# Fitting a minibinder to a Vibrio N-acetyltransferase

Our binder covers a broad surface of a Vibrio N-acetyltransferase: an exposed strand edge, the helices beside it, a tyrosine-lined stretch of sheet and a glycine-rich loop.

Here is the target: MEYIQNYVPSKVAHWSKGYGTFIVALKSKPSQKIGYAGVELVPDSSFSDIRYALLPQYQGKGYAFEASKAVLNFTLESGFVSEVYGVAVIENLASEKLLRKLGMQESAERLYDSDDLVTLSAQTRI

And here is our starting minibinder, 64 residues long: LPDPSEIEIVTENAVVERPDFEAYARIVRALIAYYRGLEPYRPKVERFERGEELPQQAIFAVND

Predicted structure:
């Protein structure tokens, strides 16, 4: 649990770049936080990727897509990032499907040092 | 352009809002507890807890 004490503050600090991770809540009950969604810079790189997760009871209802779409559009419109990547483990078909539903297309870039990943991206349209 | 620290985005059924340390920590703890109990995900959760840089979608398999 000590890693949470370091990991969570870094997510808050990332917002100094003008983009970062949001908390996802229910519109009908905003006190109910159900997950997170955001875009962050991969350390020691020029690549930023989208990240999201929901508590299990809130999965399968379209919330991850809704939140991720809002986050993706916010980030690309911000002007701080011109391309947002999405990376998933090949076995995680649900995550890859969501990334494609966001309009992301396959990319040859390697954001992480692992061979079991699929990479997609979306760019700002000018 | 909007100040990111003041941004709240309202969607059809959800709100995305700036991070609160306690809310985020509570969500991450719950996700770790859940996926550690699932055989396919436990090794990735353990790598994440050791501080390995992994894509989040590799650790917390989200079904939309």
């Amino acid at each position: 649990m000590e890693y949470i004490q370091n990991y969570v503050p870094s997510k808050v600090a990332h917002w100094s770049k003008g983009y970062g991770t949001f908390i996802v809540a229910l519109k009908s009950k905003p006190s109910q936080k159900i997950g997170y969604a955001g875009v962050e810079l991969v350390p020691d790189s020029s690549f930023s990727d989208i990240r999201y997760a929901l508590l299990p009871q809130y999965q399968g209802k379209g919330y991850a897509f809704e939140a991720s779409k809002a986050v993706l559009n916010f980030t690309l419109e911000s002007g701080f990032v011109s391309e947002v990547y999405g990376v998933a483990v090949i076995e995680n078909l649900a995550s890859e499907k969501l990334l494609r539903k966001l309009g992301m297309q396959e990319s040859a870039e390697r954001l992480y040092d692992s061979d079991d990943l699929v990479t997609l991206s979306a760019q700002t349209r000018i | 352009l909007p100040d990111p620290s003041e941004i709240e985005i309202v969607t059809e059924n959800a709100v995305v809002e700036r991070p609160d340390f306690e809310a985020y920590a509570r969500i991450v703890r719950a996700l770790i507890a859940y996926y550690r109990g699932l055989e396919p995900y436990r090794p990735k959760v353990e790598r994440f807890e050791r501080g390995e840089e992994l894509p989040q979608q590799a650790i917390f398999a989200v079904n939309d």

Every structure and outcome we discuss is computed, not measured. Mutations always belong to the binder, and each variant is compared with the parent sequence, the best design so far. Only an improvement is carried forward.

## 1. T11K, F21Y, I27L, K44L

This variant's predicted affinity sinks below that of the parent sequence. Binder T11 hydrogen-bonds to target E66; lysine gives that up for a backbone bond to target K27. The new Y21 and L27 broaden their packing, while L44 only grazes target V89. Losing the threonine contact may matter, but we cannot separate the mutations.

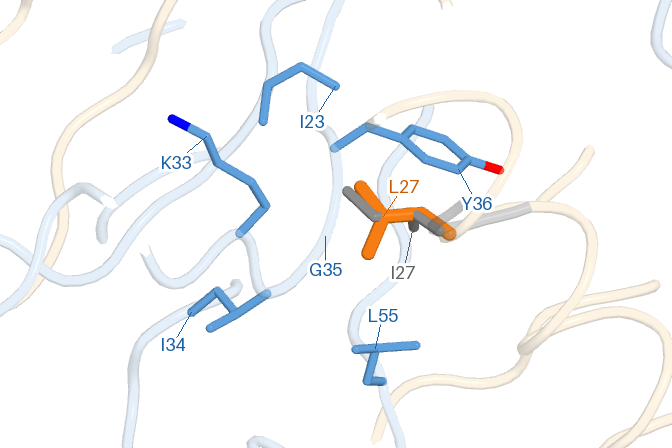
I27L beside target I23, K33 and L55, with the old side chain gray, the new one orange and target residues blue. Each close-up shows one of several predicted models, with close polar atoms joined by dashes; the text follows the consensus of the predictions, so the two can differ.

## 2. P4V, F21M, R26D, Y34K

The computed outcome is no real change in binding. Binder V4 still meets target W15, M21 still covers target V8 and P9, and K34 still rests on target P56. Binder R26 has little contact to lose. These sites seem tolerant, at least in combination.

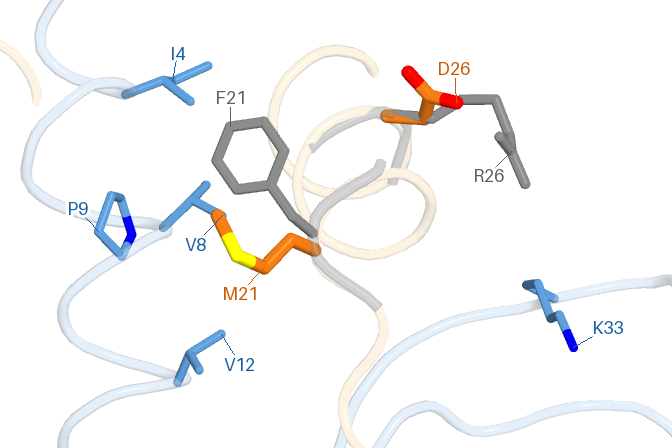
F21M and R26D with target V8, P9, V12 and K33.

## 3. Q56S

Under Q56S, the modelled affinity moves upward. In the binder's third helix, glutamine hydrogen-bonds to target Y7 and Y36 and leans on target R51. Serine keeps the bond to Y36 and packs against it, while binder E53 gains a salt bridge to R51. Perhaps a small polar residue fits better here and frees that arginine. We carry Q56S forward.

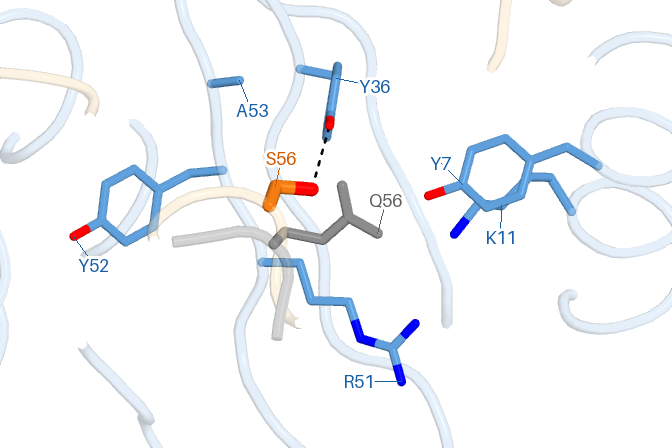
Q56S among target Y7, Y36 and R51.

## 4. I9Q, E17D, F21L, A23M

These mutations are predicted to destabilize the complex greatly. The binder can no longer be placed reliably, so we have only the old contacts. Binder I9 lies against target F22, A70 and F74, a greasy patch that should suit glutamine poorly. Shortening binder E17 might also strain its salt bridge to target K33.

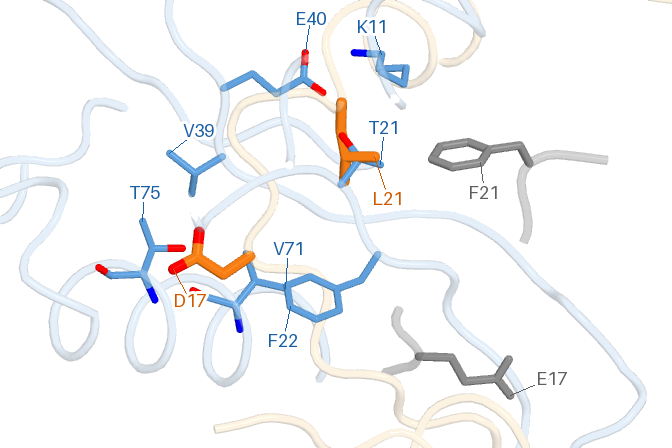
E17D and F21L, with the variant laid onto the earlier pose, near target K11, T21 and F22.

## 5. R36A, R47I, E49K, S56A

This binder is expected to underperform the parent sequence. A56 lacks the hydroxyl that bonds to target Y36, and I47 drops a hydrogen bond to the backbone of target D113. That fits a role for serine beyond being small, without isolating it.

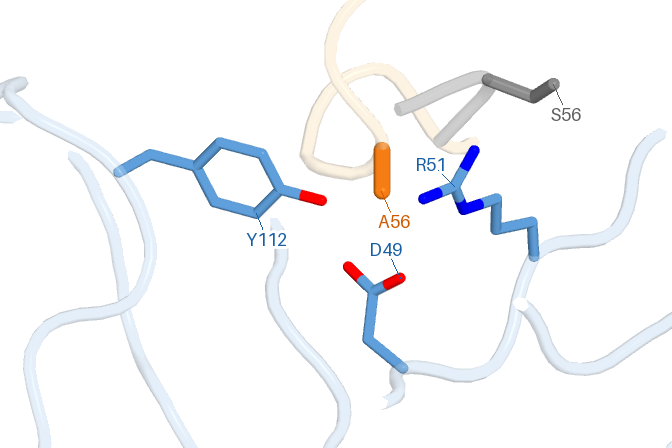
S56A, with the old binder laid onto the new pose, near target D49, R51 and Y112.

## 6. A14G, V15D, A23W, D64S

This variant's computed affinity sinks far below that of the parent sequence. The binder shifts, and position 15 loses its backbone pairing with target A25. Glycine and aspartate are both poor strand formers, which may explain it. At the binder's tail, S64 also gives up aspartate's bonds to the backbone of target A64 and F65.

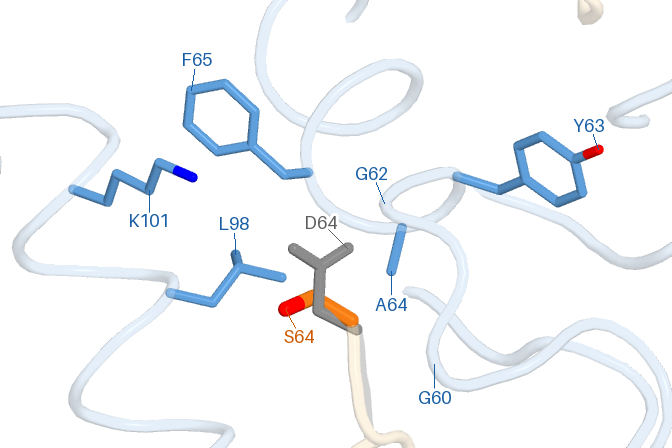
D64S beside target G62, A64, F65 and L98.

## 7. P55M

The predicted outcome of P55M is a loss of binding. Both side chains touch target V87 and Y112, so the local contacts don't explain it. Elsewhere, binder E53 leaves target P43 amid other rearrangements. Proline's rigidity may help shape the loop before the third helix.

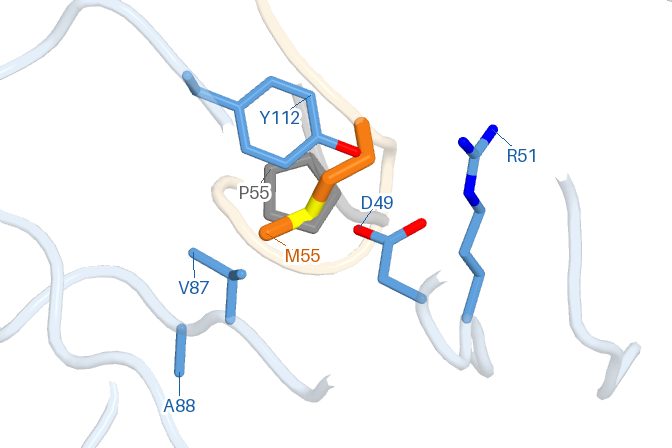
P55M with target V87 and Y112.

## 8. D20R, A58E, V62N, D64N

Under these mutations, modelled affinity moves downward. Binder N62 gains hydrogen bonds to target L54 and Q59, but N64 loses those to target G60, K61, A64 and F65. Backbone amides at the start of a helix welcome a negative charge, so neutralizing the aspartate is a plausible cause.

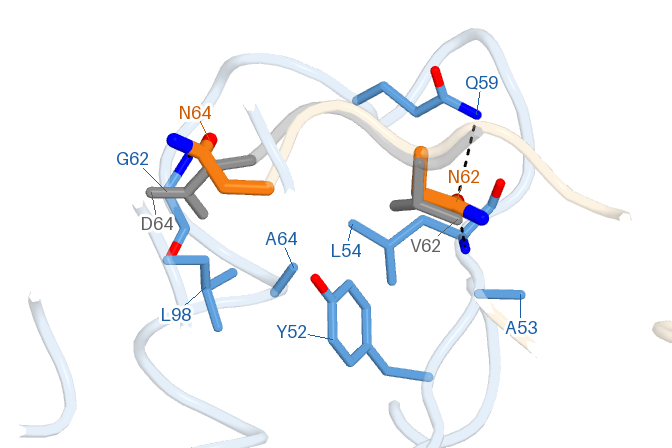
D64N and V62N among target L54, Q59, A64 and L98.

## 9. V16L, E17R, P19A, E49L

This combination is predicted to stabilize the complex. Binder L16 keeps target F22 and A67 and also reaches V24. Unlike proline, alanine has an amide hydrogen, and binder A19 now pairs with the backbone of target T21. Binder R17 loses the salt bridge to target K33 but stays paired with I23, while binder L49 still touches target Y3.

Fuller packing and longer strand pairing may both contribute. All four mutations join the parent sequence.

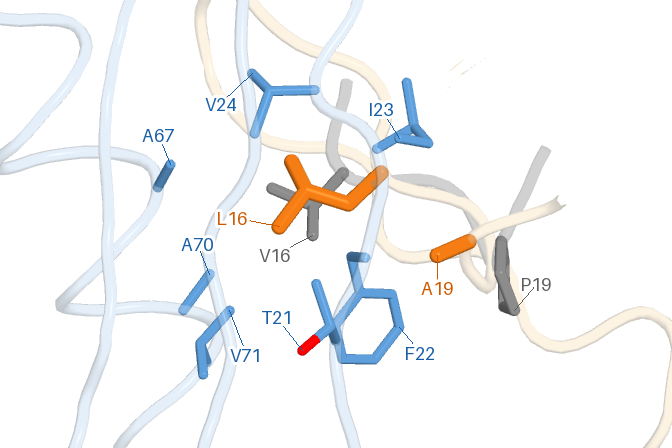
V16L and P19A along target T21, F22, I23 and V24.

## 10. N13P

The binder with N13P is expected to underperform the parent sequence by a wide margin. Asparagine pairs with the backbone of target K27, rests on Y63 and hydrogen-bonds to E66. Proline holds no lasting contact, and binder T11 loses its grip too. Removing both the backbone donor and the polar side chain probably unseats this loop.

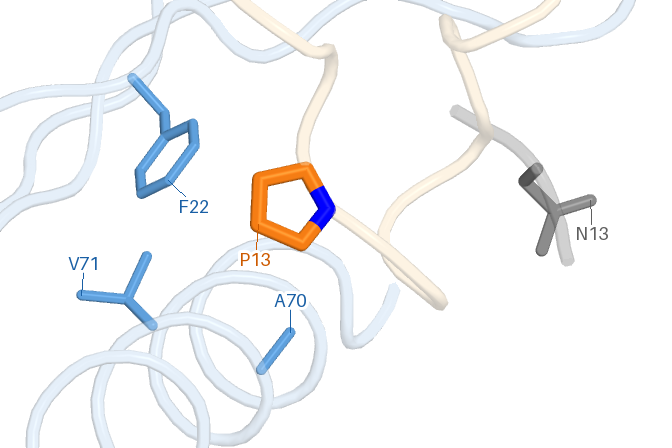
N13P, with the old binder laid onto the new pose, near target F22, A70 and V71.

## 11. A19H, L31D, E53F, V62H

This variant's predicted affinity falls below that of the parent sequence. H19 gives up the pairing with target T21, F53 cannot form the salt bridge to target R51, and H62 loses target L54 and Q59. D31 puts a charge where leucine meets target L55. Any of these could contribute.

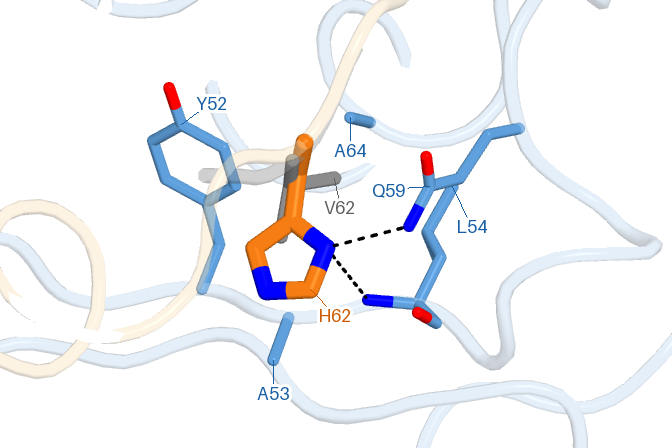
V62H beside target Y52, A53, L54 and Q59.

## 12. A14V

The computed outcome of A14V is no real change in binding. Alanine only brushes the target, whereas valine settles against target V24, Y63 and E66. However, binder L16 loses its own contact with V24, so the changes may cancel.

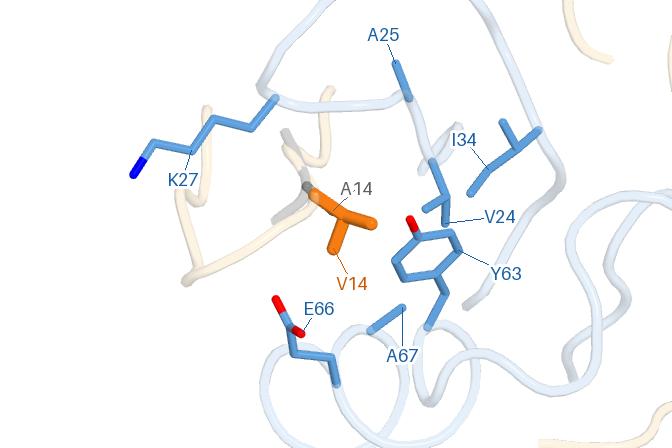
A14V facing target V24, Y63 and E66.

## 13. F60L

Under F60L, predicted affinity moves downward. Phenylalanine in the binder's third helix lies on target A53, which leucine scarcely reaches. Binder V62 also loses target Y52. The broad ring probably fills space above the small alanine and supports neighboring contacts.

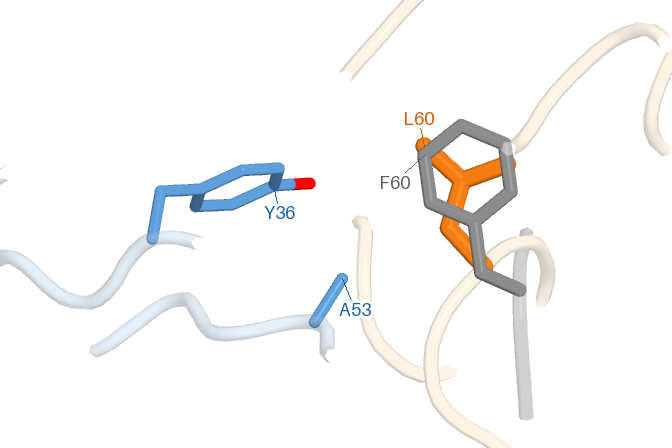
F60L next to target Y36 and A53.

## 14. E53R

E53R leaves the modelled complex about as stable as before. Arginine forfeits the salt bridge to target R51 but still lies against P43 and Y112. Since even charge reversal is tolerated, that bridge appears dispensable, and a less likely explanation for Q56S.

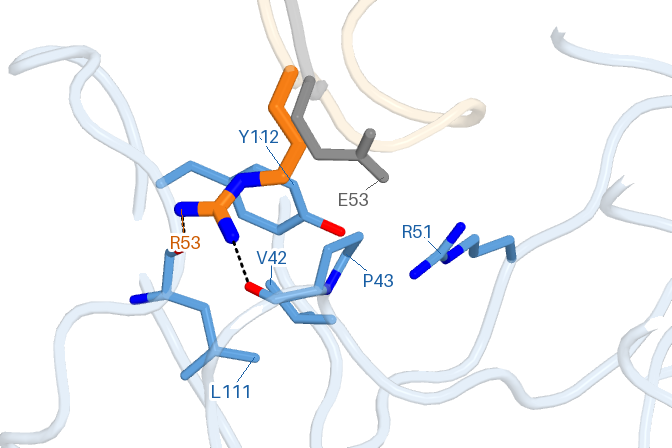
E53R among target P43, R51 and Y112.

## 15. A14D, R17L, P55A, Q57A

This binder is predicted to underperform the parent sequence. D14 brings a negative charge near target E66, and L17 loses the backbone pairing with target I23. A57 drops glutamine's hydrogen bonds to target I50 and V87, while A55 keeps its contacts but lacks proline's stiffness. The cost may well be shared.

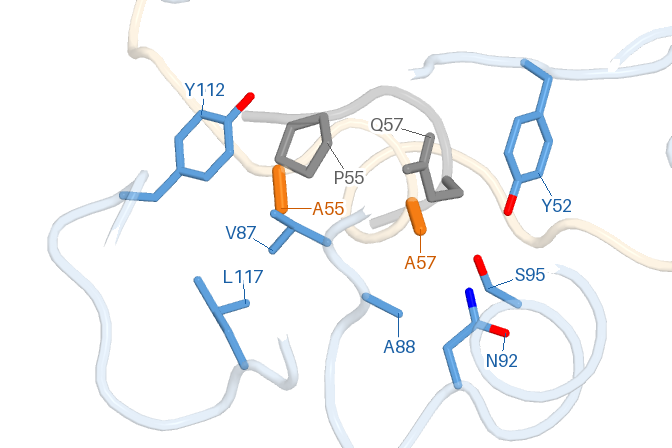
Q57A and P55A with target Y52, V87, A88 and Y112.

## 16. R18K

The R18K variant's computed affinity stays level with that of the parent sequence. Both residues lie against target W15, suggesting that either long, positive side chain suits the aromatic ring.

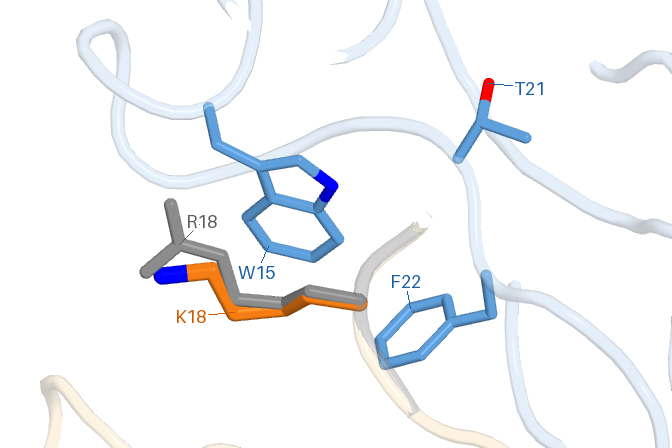
R18K beside target W15.

## 17. A14L

The predicted outcome of A14L is essentially unchanged binding. Leucine packs against target V24, Y63, E66 and A67, where alanine makes only glancing contact. As with valine, there seems to be room here but little reward for filling it.

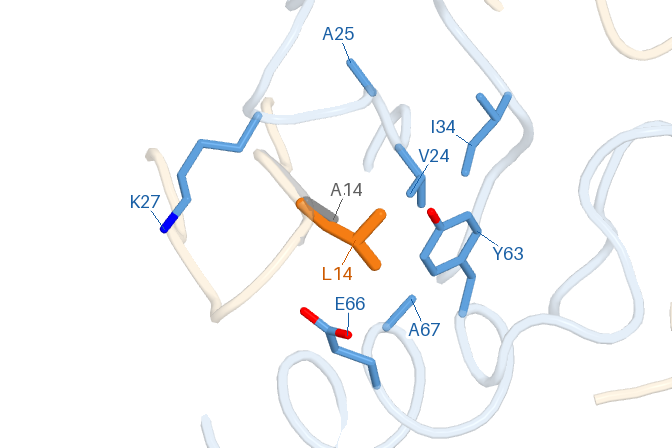
A14L among target V24, Y63, E66 and A67.

## 18. E12Q, R18H, E53D, Q57M

Under these mutations, expected affinity moves downward. M57 trades hydrogen bonds to the target backbone for added packing against target R51 and L99. D53 loses target P43 and R51, while H18 retains target W15 and Q12 removes a like charge near target E66. Both variants that replace Q57 fare worse, hinting that its amide matters, though neither isolates it.

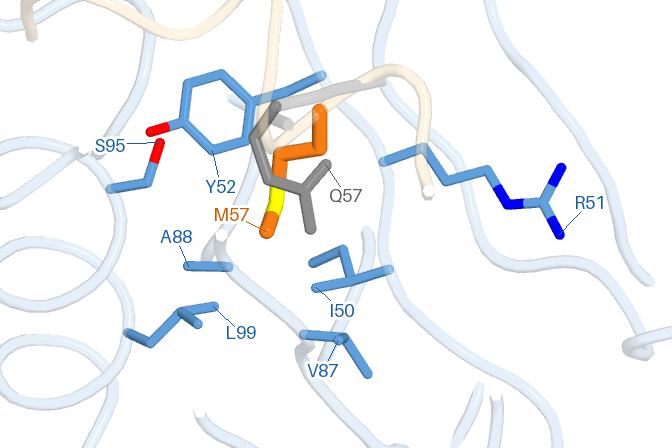
Q57M among target I50, R51, Y52, V87 and L99.

## What this target wants

Our best design carries V16L, E17R, P19A, E49L and Q56S. It has a confidently modelled interface and is predicted to bind better than the start.

Here is its sequence: LPDPSEIEIVTENAVLRRADFEAYARIVRALIAYYRGLEPYRPKVERFLRGEELPSQAIFAVND

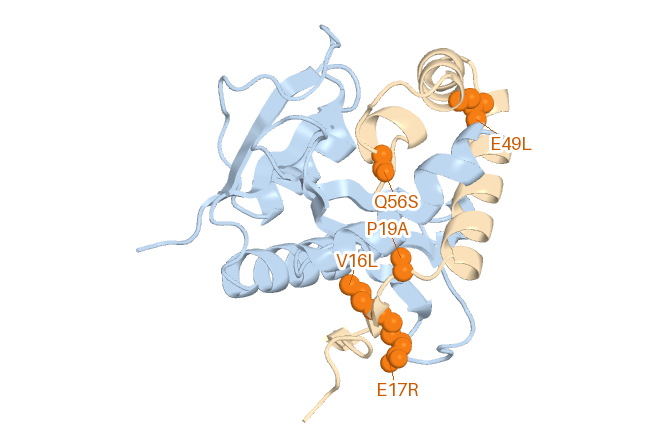
The final complex, with the target pale blue, the binder pale orange and side chains that differ from the start as orange spheres.

The predictions favor a binder that pairs its backbone with the target from T21 to K27, using binder N13, V15, R17 and A19. Alongside, hydrophobic binder residues I9 and L16 cover the patch around target F22.

Further along the binder, they favor proline at 55, a small hydroxyl side chain at 56 and an aromatic ring at 60, each supported by a single mutation. Combined mutations suggest keeping an amide at 57 and a negative charge at 64, both aimed at the target's backbone.

Binder positions 14, 18 and 53 allow some freedom. The predictions disfavor proline at 13 and, less certainly, poor strand formers at 14 and 15 or polar replacements at 9 and 31. Above all, they favor preserving hydrogen bonds to the target's backbone over simply adding contact.